Biochemist: The target is the epsilon subunit of ATP synthase F1 from an unclassified Veillonella. What is the site like?

Structural biologist: Mostly beta strands, with adjoining loops. All structures and binding effects here are computed, so they may be mistaken.

Biochemist: The target sequence is MSEGKTMHLDVITPDKKAFSGEVKFVVVRTELGELGILPRHADLVAALEIAPLRIDLPDGTRQFMANFGGFMEIKNNVITIVTPNCELPDESTKTVPNALKHVRKNV

Our first lead, a nanobody numbered sequentially along its chain, is QVQLVESGGGVVQPGRSLRLSCAASGSTSNLFLMGWYRQAPGKQRELVASIMIAADATNYADSVKGRFTISRDNSKNTMYLQMNSLKPEDTAVYYCYAVFRSPIGGGKPEYHFYWGQGTQVTVSS

Structure prediction before any mutation:
């Protein structure tokens, strides 16, 4: 059923549209925990934590971005994230975005 | 067109309170989110608080949780930021901002951002 289905993701910062496109799976961290989103997810509004944003593209590739908070709305198979900042990961450590490297694990 | 006008900034001693207001004029159709950013000298602009209009949901920076409260007066198209227990590190220019989004289902959503001119808040002993 979800095979071949997609949803639309917009990641919006005050300066630019950091991502816009069709996706098949999104993982975010909300203030209530981690949430995985498949196409046709129920409508939802959530505040987001500073954490990686995972995006699975229709071609099977998996991308990460460093998300610096903000809001997410899911409505009518469209995910809108409005965030103060969202950055691409460091090429050398694709799973650990540059902006999140300053966060100490033990503090 | 939309104009955002802030008011309520000033100079206060640590531990005191201020209330910022942001009045939106013009058409508010498709108003999606309003909020406050601040920028201190030599620092990057940071999100302080926001409110998603339809859901009446709020979001706060960790540094202000428990001290600041964002609210909205539905009848006046006015958003407020109540800032309690102010600290020197809250010193910044505070900017109201608003995000408009076209209705979903009619092609790609369009987004429009509007900013106020800023109001100075200075917390000094």
């Amino acid at each position: 059923m979800s095979e071949g289905k997609t949803m639309h993701l917009d990641v919006i910062t005050p300066d630019k549209k950091a991502f816009s496109g069709e996706v098949k799976f999104v993982v975010v961290r909300t203030e209530l925990g981690e949430l995985g989103i498949l196409p046709r997810h129920a409508d939802l509004v959530a505040a987001l934590e500073i954490a990686p944003l995972r995006i699975d593209l229709p071609d099977g590739t998996r991308q990460f971005m460093a998300n610096f908070g903000g809001f997410m709305e899911i409505k009518n198979n469209v995910i809108t994230i409005v965030t103060p900042n969202c950055e691409l990961p460091d090429e050398s450590t694709k799973t650990v975005p540059n902006a999140l490297k300053h966060v100490r694990k033990n503090v | 067109q939309v104009q955002l006008v802030e008011s309520g900034g000033g100079v206060v001693q640590p531990g005191r309170s201020l209330r910022l207001s942001c009045a939106a004029s013009g058409s508010t159709s498709n108003l999606f989110l309003m909020g406050w950013y601040r920028q201190a000298p030599g620092k990057q602009r940071e999100l302080v608080a926001s409110i998603m209009i339809a859901a009446d949901a709020t979001n706060y920076a960790d540094s202000v949780k428990g001290r600041f409260t964002i609210s909205r007066d539905n009848s006046k198209n006015t958003m407020y930021l109540q800032m309690n227990s102010l600290k020197p590190e809250d010193t910044a220019v505070y900017y109201c901002y608003a995000v408009f989004r076209s209705p979903i289902g009619g092609g790609k959503p369009e987004y429009h951002f509007y900013w106020g001119q800023g109001t100075q808040v200075t917390v000094s002993s």

The first design is F32L/S50T/Y111P/F113L. Phe32 in CDR1 meets target Glu73, Thr80 and Val82, and Ser50 in CDR2 meets target Phe71. In CDR3, Tyr111 hydrogen-bonds to target Asp10 and Thr80, while Phe113 covers target Ile12, Thr13 and Pro14. Do these swaps hurt binding?

Structural biologist: Yes, badly, in the prediction, and no reliable pose emerges. Removing three aromatic rings probably strips away too much packing.

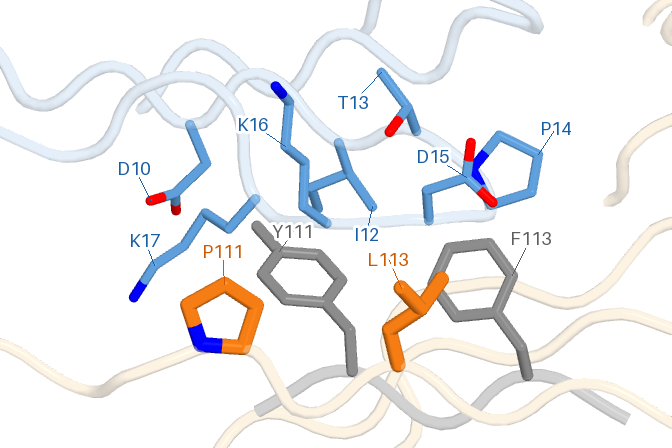
Y111P/F113L near target Asp10, Ile12 and Pro14, with old side chains gray, new ones orange and target residues blue. Each close-up shows one of several predicted models, with close polar atoms joined by dashes; the discussion ignores those that don't recur across predictions.

Biochemist: In CDR2, Ala57 touches target Phe71; in CDR3, Pro109 grazes target Asp10 and Lys17. Is A57L/P109Y a stronger binder?

Structural biologist: No, it's predicted to be weaker. Leu57 adds target Val45, but Tyr109 only brushes Lys17, and binder Ile104 loses its contacts, which may outweigh the gain.

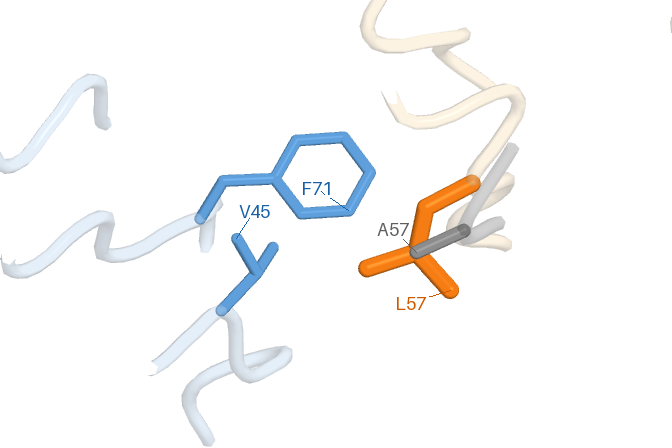
A57L beside target Val45 and Phe71.

Biochemist: Leu33 in CDR1 and Ser50 both rest on target Phe71. Weaker or stronger with L33D/S50T?

Structural biologist: Much weaker, as modelled, with no dependable placement. Burying a carboxylate against that ring is probably costly.

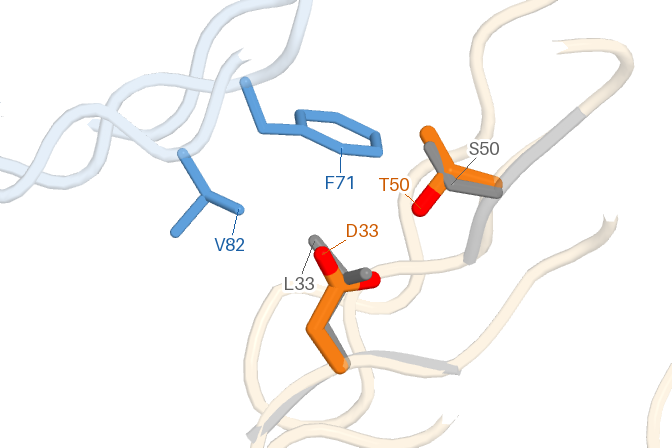
L33D/S50T overlaid on the earlier pose, near target Phe71 and Val82.

Biochemist: F32L/S50T alters only the contacts with target Glu73, Thr80, Val82 and Phe71. How does it compare with the current lead?

Structural biologist: It's expected to bind far more weakly, and its position is uncertain. Leucine may cover too little, or branched threonine may crowd Phe71. Evidently the first design's CDR3 swaps weren't needed for a collapse.

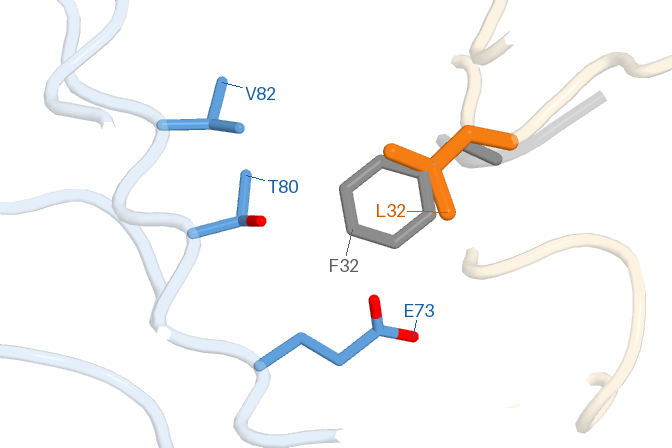
F32L beside target Glu73, Thr80 and Val82.

Biochemist: Next is M52L/I53V/A57L/Y111F. In CDR2, Met52 spans target Val45, Phe71 and Glu73, Ile53 has no steady partner, and Ala57 meets Phe71; Tyr111 bonds to Asp10 and Thr80. Does this hurt?

Structural biologist: Yes, the predicted loss is large. Leu52 misses Glu73, Phe111 packs without hydrogen bonds, and binder Arg101 loses its bond to Thr80. Leu57 adds contacts, but no swap can be singled out.

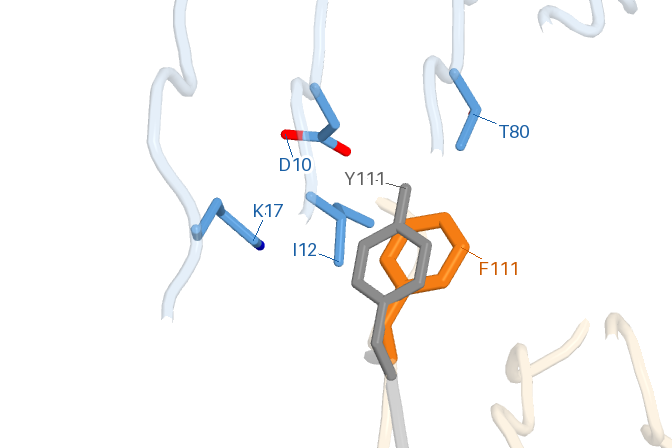
Y111F near target Asp10, Ile12, Lys17 and Thr80.

Biochemist: Phe32 lies over target Val82, and Leu33 on target Phe71. Is F32Y/L33R stronger?

Structural biologist: No, far weaker by prediction, with no trustworthy pose. Arginine's bulk and charge probably suit this hydrophobic patch poorly.

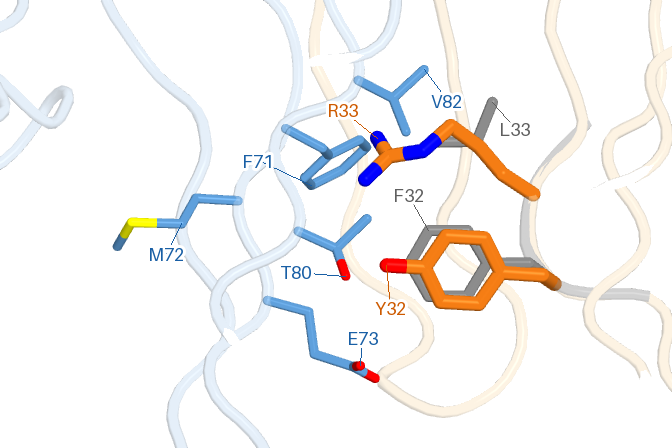
F32Y/L33R overlaid on the earlier pose, near target Phe71, Glu73 and Val82.

Biochemist: Leu33 and Met52 share target Phe71, Ile104 in CDR3 touches target Lys75 and Val78, and Tyr111 bonds to Asp10 and Thr80. Weaker or stronger with L33V/M52E/I104V/Y111W?

Structural biologist: Much weaker, computationally. The pose shifts, Val104 loses contact, and Trp111 reaches target Glu73 and Val82 instead of Asp10. Glu52 also puts charge against Phe71, a plausible penalty.

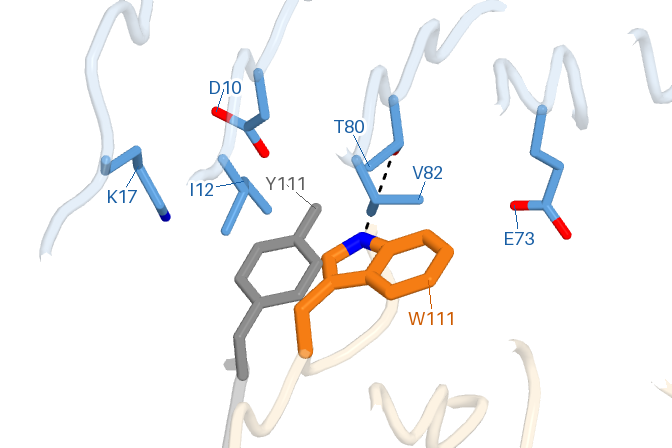
Y111W among target Ile12, Glu73, Thr80 and Val82.

Biochemist: Now S50G/A55N/N59Y/Y97W. In CDR2, Ser50 meets target Phe71, Ala55 meets target Val45, and Asn59 hydrogen-bonds to target Gly70's backbone. Tyr97, entering CDR3, skims Val82. How does it compare?

Structural biologist: Modelled binding is far weaker. Trp97 gains packing on target Pro14 and Val82, but Gly50 and Asn55 hardly reach their partners and Tyr59 lacks the backbone bond. CDR2's grip seems to loosen.

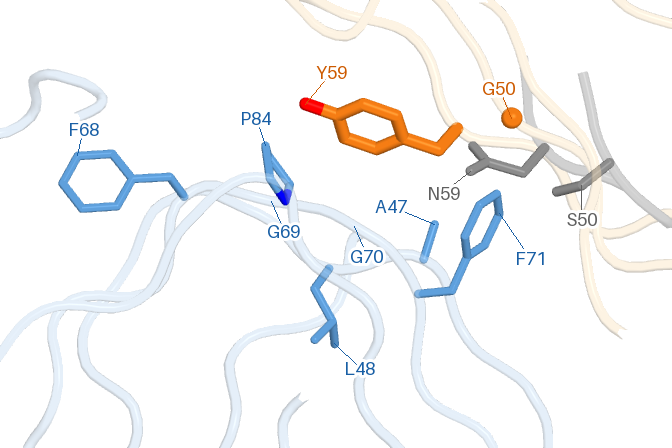
N59Y/S50G near target Gly69, Gly70 and Phe71.

Biochemist: Ala57 and Asn59 flank target Phe71, while CDR3's Val99 grazes Val82 and Pro109 grazes Asp10 and Lys17. Does A57M/N59D/V99S/P109R hurt?

Structural biologist: Yes, severely, the prediction says. Met57 spreads over target Val45 to Ala47 and Arg109 finds Val78, but Ser99 loses contact. Asp59 drops the Gly70 bond, perhaps because it lacks asparagine's amide donor.

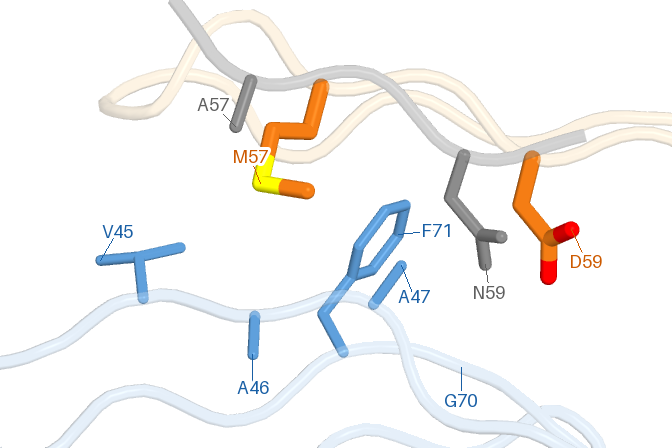
A57M/N59D near target Val45, Ala47, Gly70 and Phe71.

Biochemist: Met52 spans target Val45, Phe71 and Glu73; Ile104 touches Lys75 and Val78. Is M52I/I104V stronger?

Structural biologist: No, it's computed to be much weaker and finds no convincing pose. Both swaps look conservative, but methionine's flexible reach may be hard to replace.

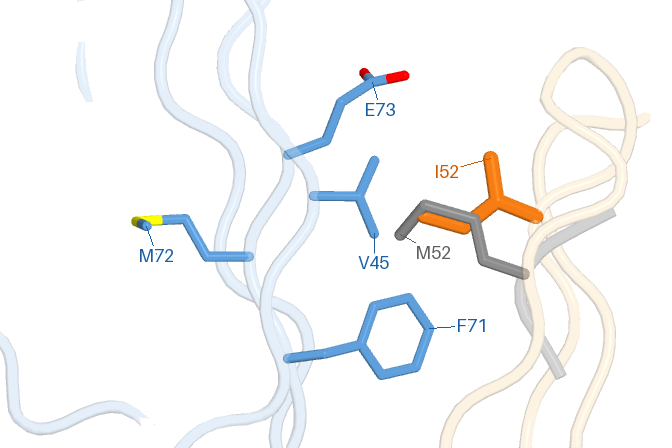
M52I beside target Val45, Phe71 and Glu73.

Biochemist: Phe32 covers target Glu73, Thr80 and Val82, and Ser50 meets Phe71. Weaker or stronger with F32W/S50G?

Structural biologist: Weaker, as predicted. Trp32 keeps those partners and hydrogen-bonds to Glu73, but Gly50 scarcely touches Phe71 and binder Ala57 loses it. Thinner packing there may be the cost.

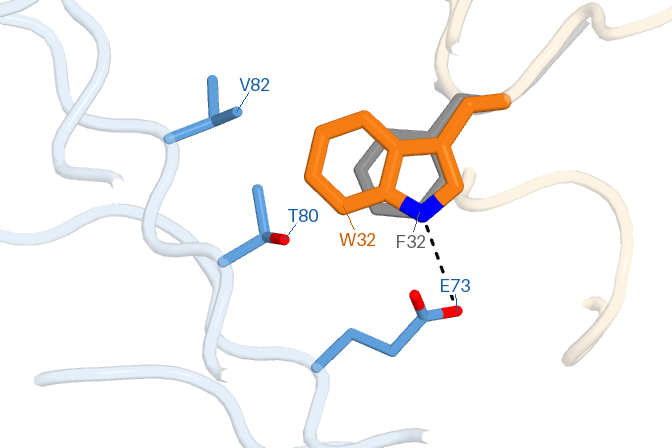
F32W against target Glu73, Thr80 and Val82.

Biochemist: Pro109 brushes target Asp10 and Lys17, and Phe113 covers Ile12 to Pro14. How does P109K/F113D compare with the current lead?

Structural biologist: It's expected to bind far more weakly, with no settled pose. Aspartate is probably a poor cover for that largely nonpolar surface.

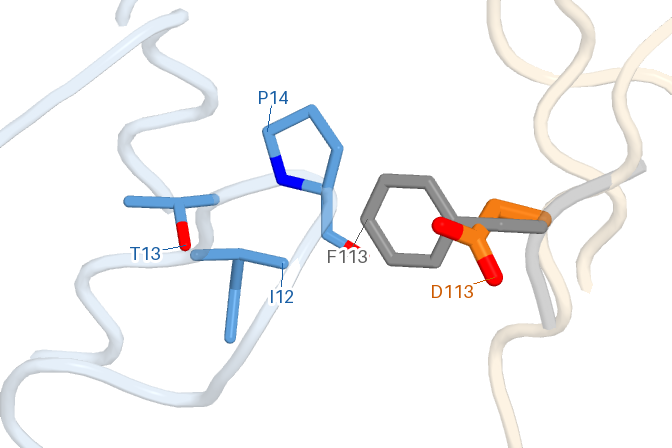
F113D overlaid on the earlier pose, near target Ile12, Thr13 and Pro14.

Biochemist: V99L/F100T/Y111F/F113Y is all CDR3. Val99 skims target Val82, Phe100 has no steady partner, Tyr111 bonds to Asp10 and Thr80, and Phe113 covers Ile12 to Pro14. Does it hurt?

Structural biologist: No, it's predicted to help, and becomes the current lead. Leu99 packs on target Ile12 and Val82, Phe111 and Tyr113 retain aromatic packing, and binder Lys108 reaches target His8. Better hydrophobic filling may explain it, and Tyr111's hydrogen bonds appear dispensable here.

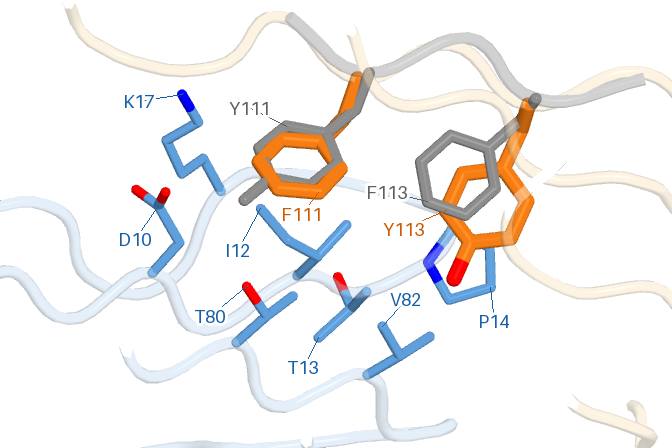
Y111F/F113Y near target Asp10, Ile12, Pro14 and Thr80.

Biochemist: In this lead's CDR3, Arg101 salt-bridges target Glu73 and bonds to Thr80, while Ile104 has no steady partner. Is R101V/I104E stronger?

Structural biologist: No, far weaker in the model, without a credible pose. Valine can make neither of those polar interactions, a likely cause.

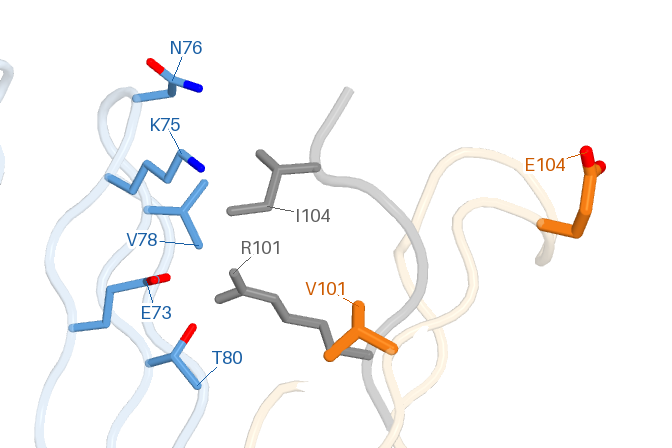
R101V/I104E overlaid on the earlier pose, near target Glu73, Lys75 and Thr80.

Biochemist: Asn59 bonds to target Gly70, and Phe111 rests on Asp10, Ile12 and Thr80. Weaker or stronger with N59G/F111P?

Structural biologist: Much weaker, by prediction, and the placement is unresolved. Two likely anchors go together, and proline may also distort CDR3.

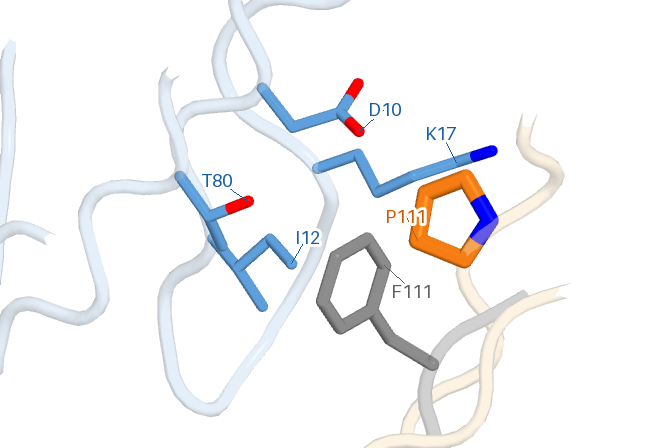
F111P near target Asp10, Ile12 and Thr80.

Biochemist: Take F32S/N59R/I104N/K108R. Phe32 covers target Val82, Asn59 bonds to Gly70, Ile104 lacks steady contact, and Lys108 in CDR3 touches His8. How does it compare?

Structural biologist: Computed binding is far weaker, with no clear docking position. Serine may leave a gap, and arginine may not fit beside Gly70.

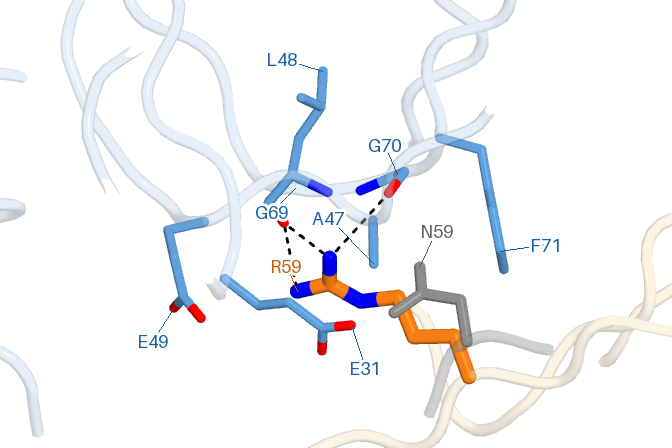
N59R near target Ala47, Gly70 and Phe71.

Biochemist: In CDR3, Gly107 has no steady partner, and Pro109 grazes target Asp10 and Lys17. Does G107R/P109H hurt?

Structural biologist: No, predicted binding improves, making this the current lead. Arg107 salt-bridges target Glu22, hydrogen-bonds to Thr6, and packs on Met7, His8 and Val78, while binder Lys108 leaves His8. His109 makes a backbone hydrogen bond to Lys17. The pair probably helps by extending the interface.

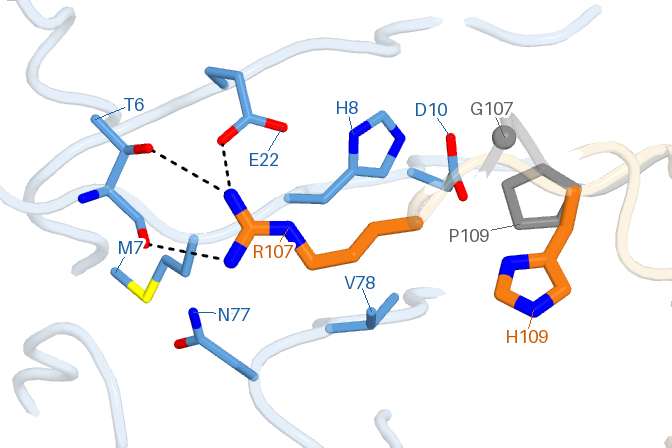
G107R/P109H near target Thr6, His8, Glu22 and Val78, with the old binder overlaid on the new pose.

Biochemist: Phe32 still covers target Glu73, Thr80 and Val82, and Ser50 meets Phe71. Is F32D/S50N stronger?

Structural biologist: No, it's predicted to be far weaker, with no reliable pose. Aspartate would sacrifice packing and probably repel Glu73.

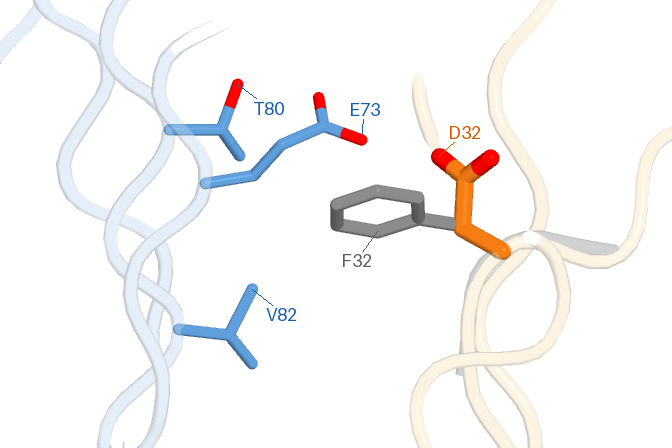
F32D overlaid on the earlier pose, near target Glu73, Thr80 and Val82.

Biochemist: Which design is best overall?

Structural biologist: The one carrying V99L/F100T/G107R/P109H/Y111F/F113Y, predicted to bind far better than the start, with a confidently modelled interface: QVQLVESGGGVVQPGRSLRLSCAASGSTSNLFLMGWYRQAPGKQRELVASIMIAADATNYADSVKGRFTISRDNSKNTMYLQMNSLKPEDTAVYYCYALTRSPIGGRKHEFHYYWGQGTQVTVSS

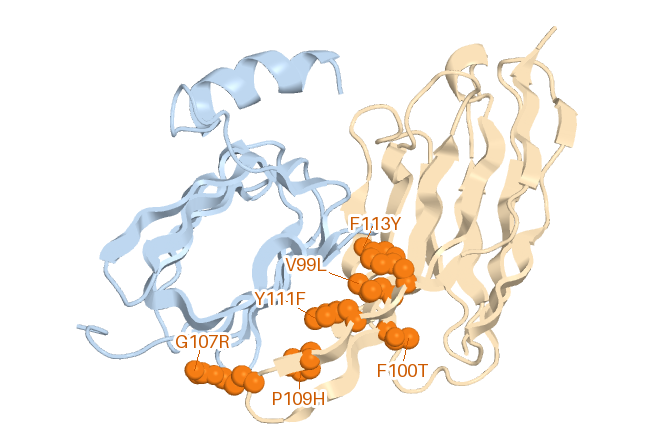
The final complex, with the target pale blue, the binder pale orange and changed side chains as orange spheres.

Biochemist: So what does this target want?

Structural biologist: The predictions favor hydrophobic cover with well-placed polar contacts, though no swap was isolated. Around target Phe71, they favor binder Leu33, small Ser50 and Ala57, flexible Met52, and Asn59 bonding to Gly70. Across target Ile12, Pro14, Thr80 and Val82, they favor aromatics at binder positions 32, 111 and 113, with leucine at 99; framework Tyr37 and Trp115 also cover Pro14.

Binder arginines 45, 101 and 107 pair with target Asp15, Glu73 and Glu22, respectively, and binder His109 adds a backbone bond. The predictions disfavor designs that put charge on the hydrophobic patches, remove the interface's aromatic rings, place proline at 111, or disturb CDR2's fit around Phe71.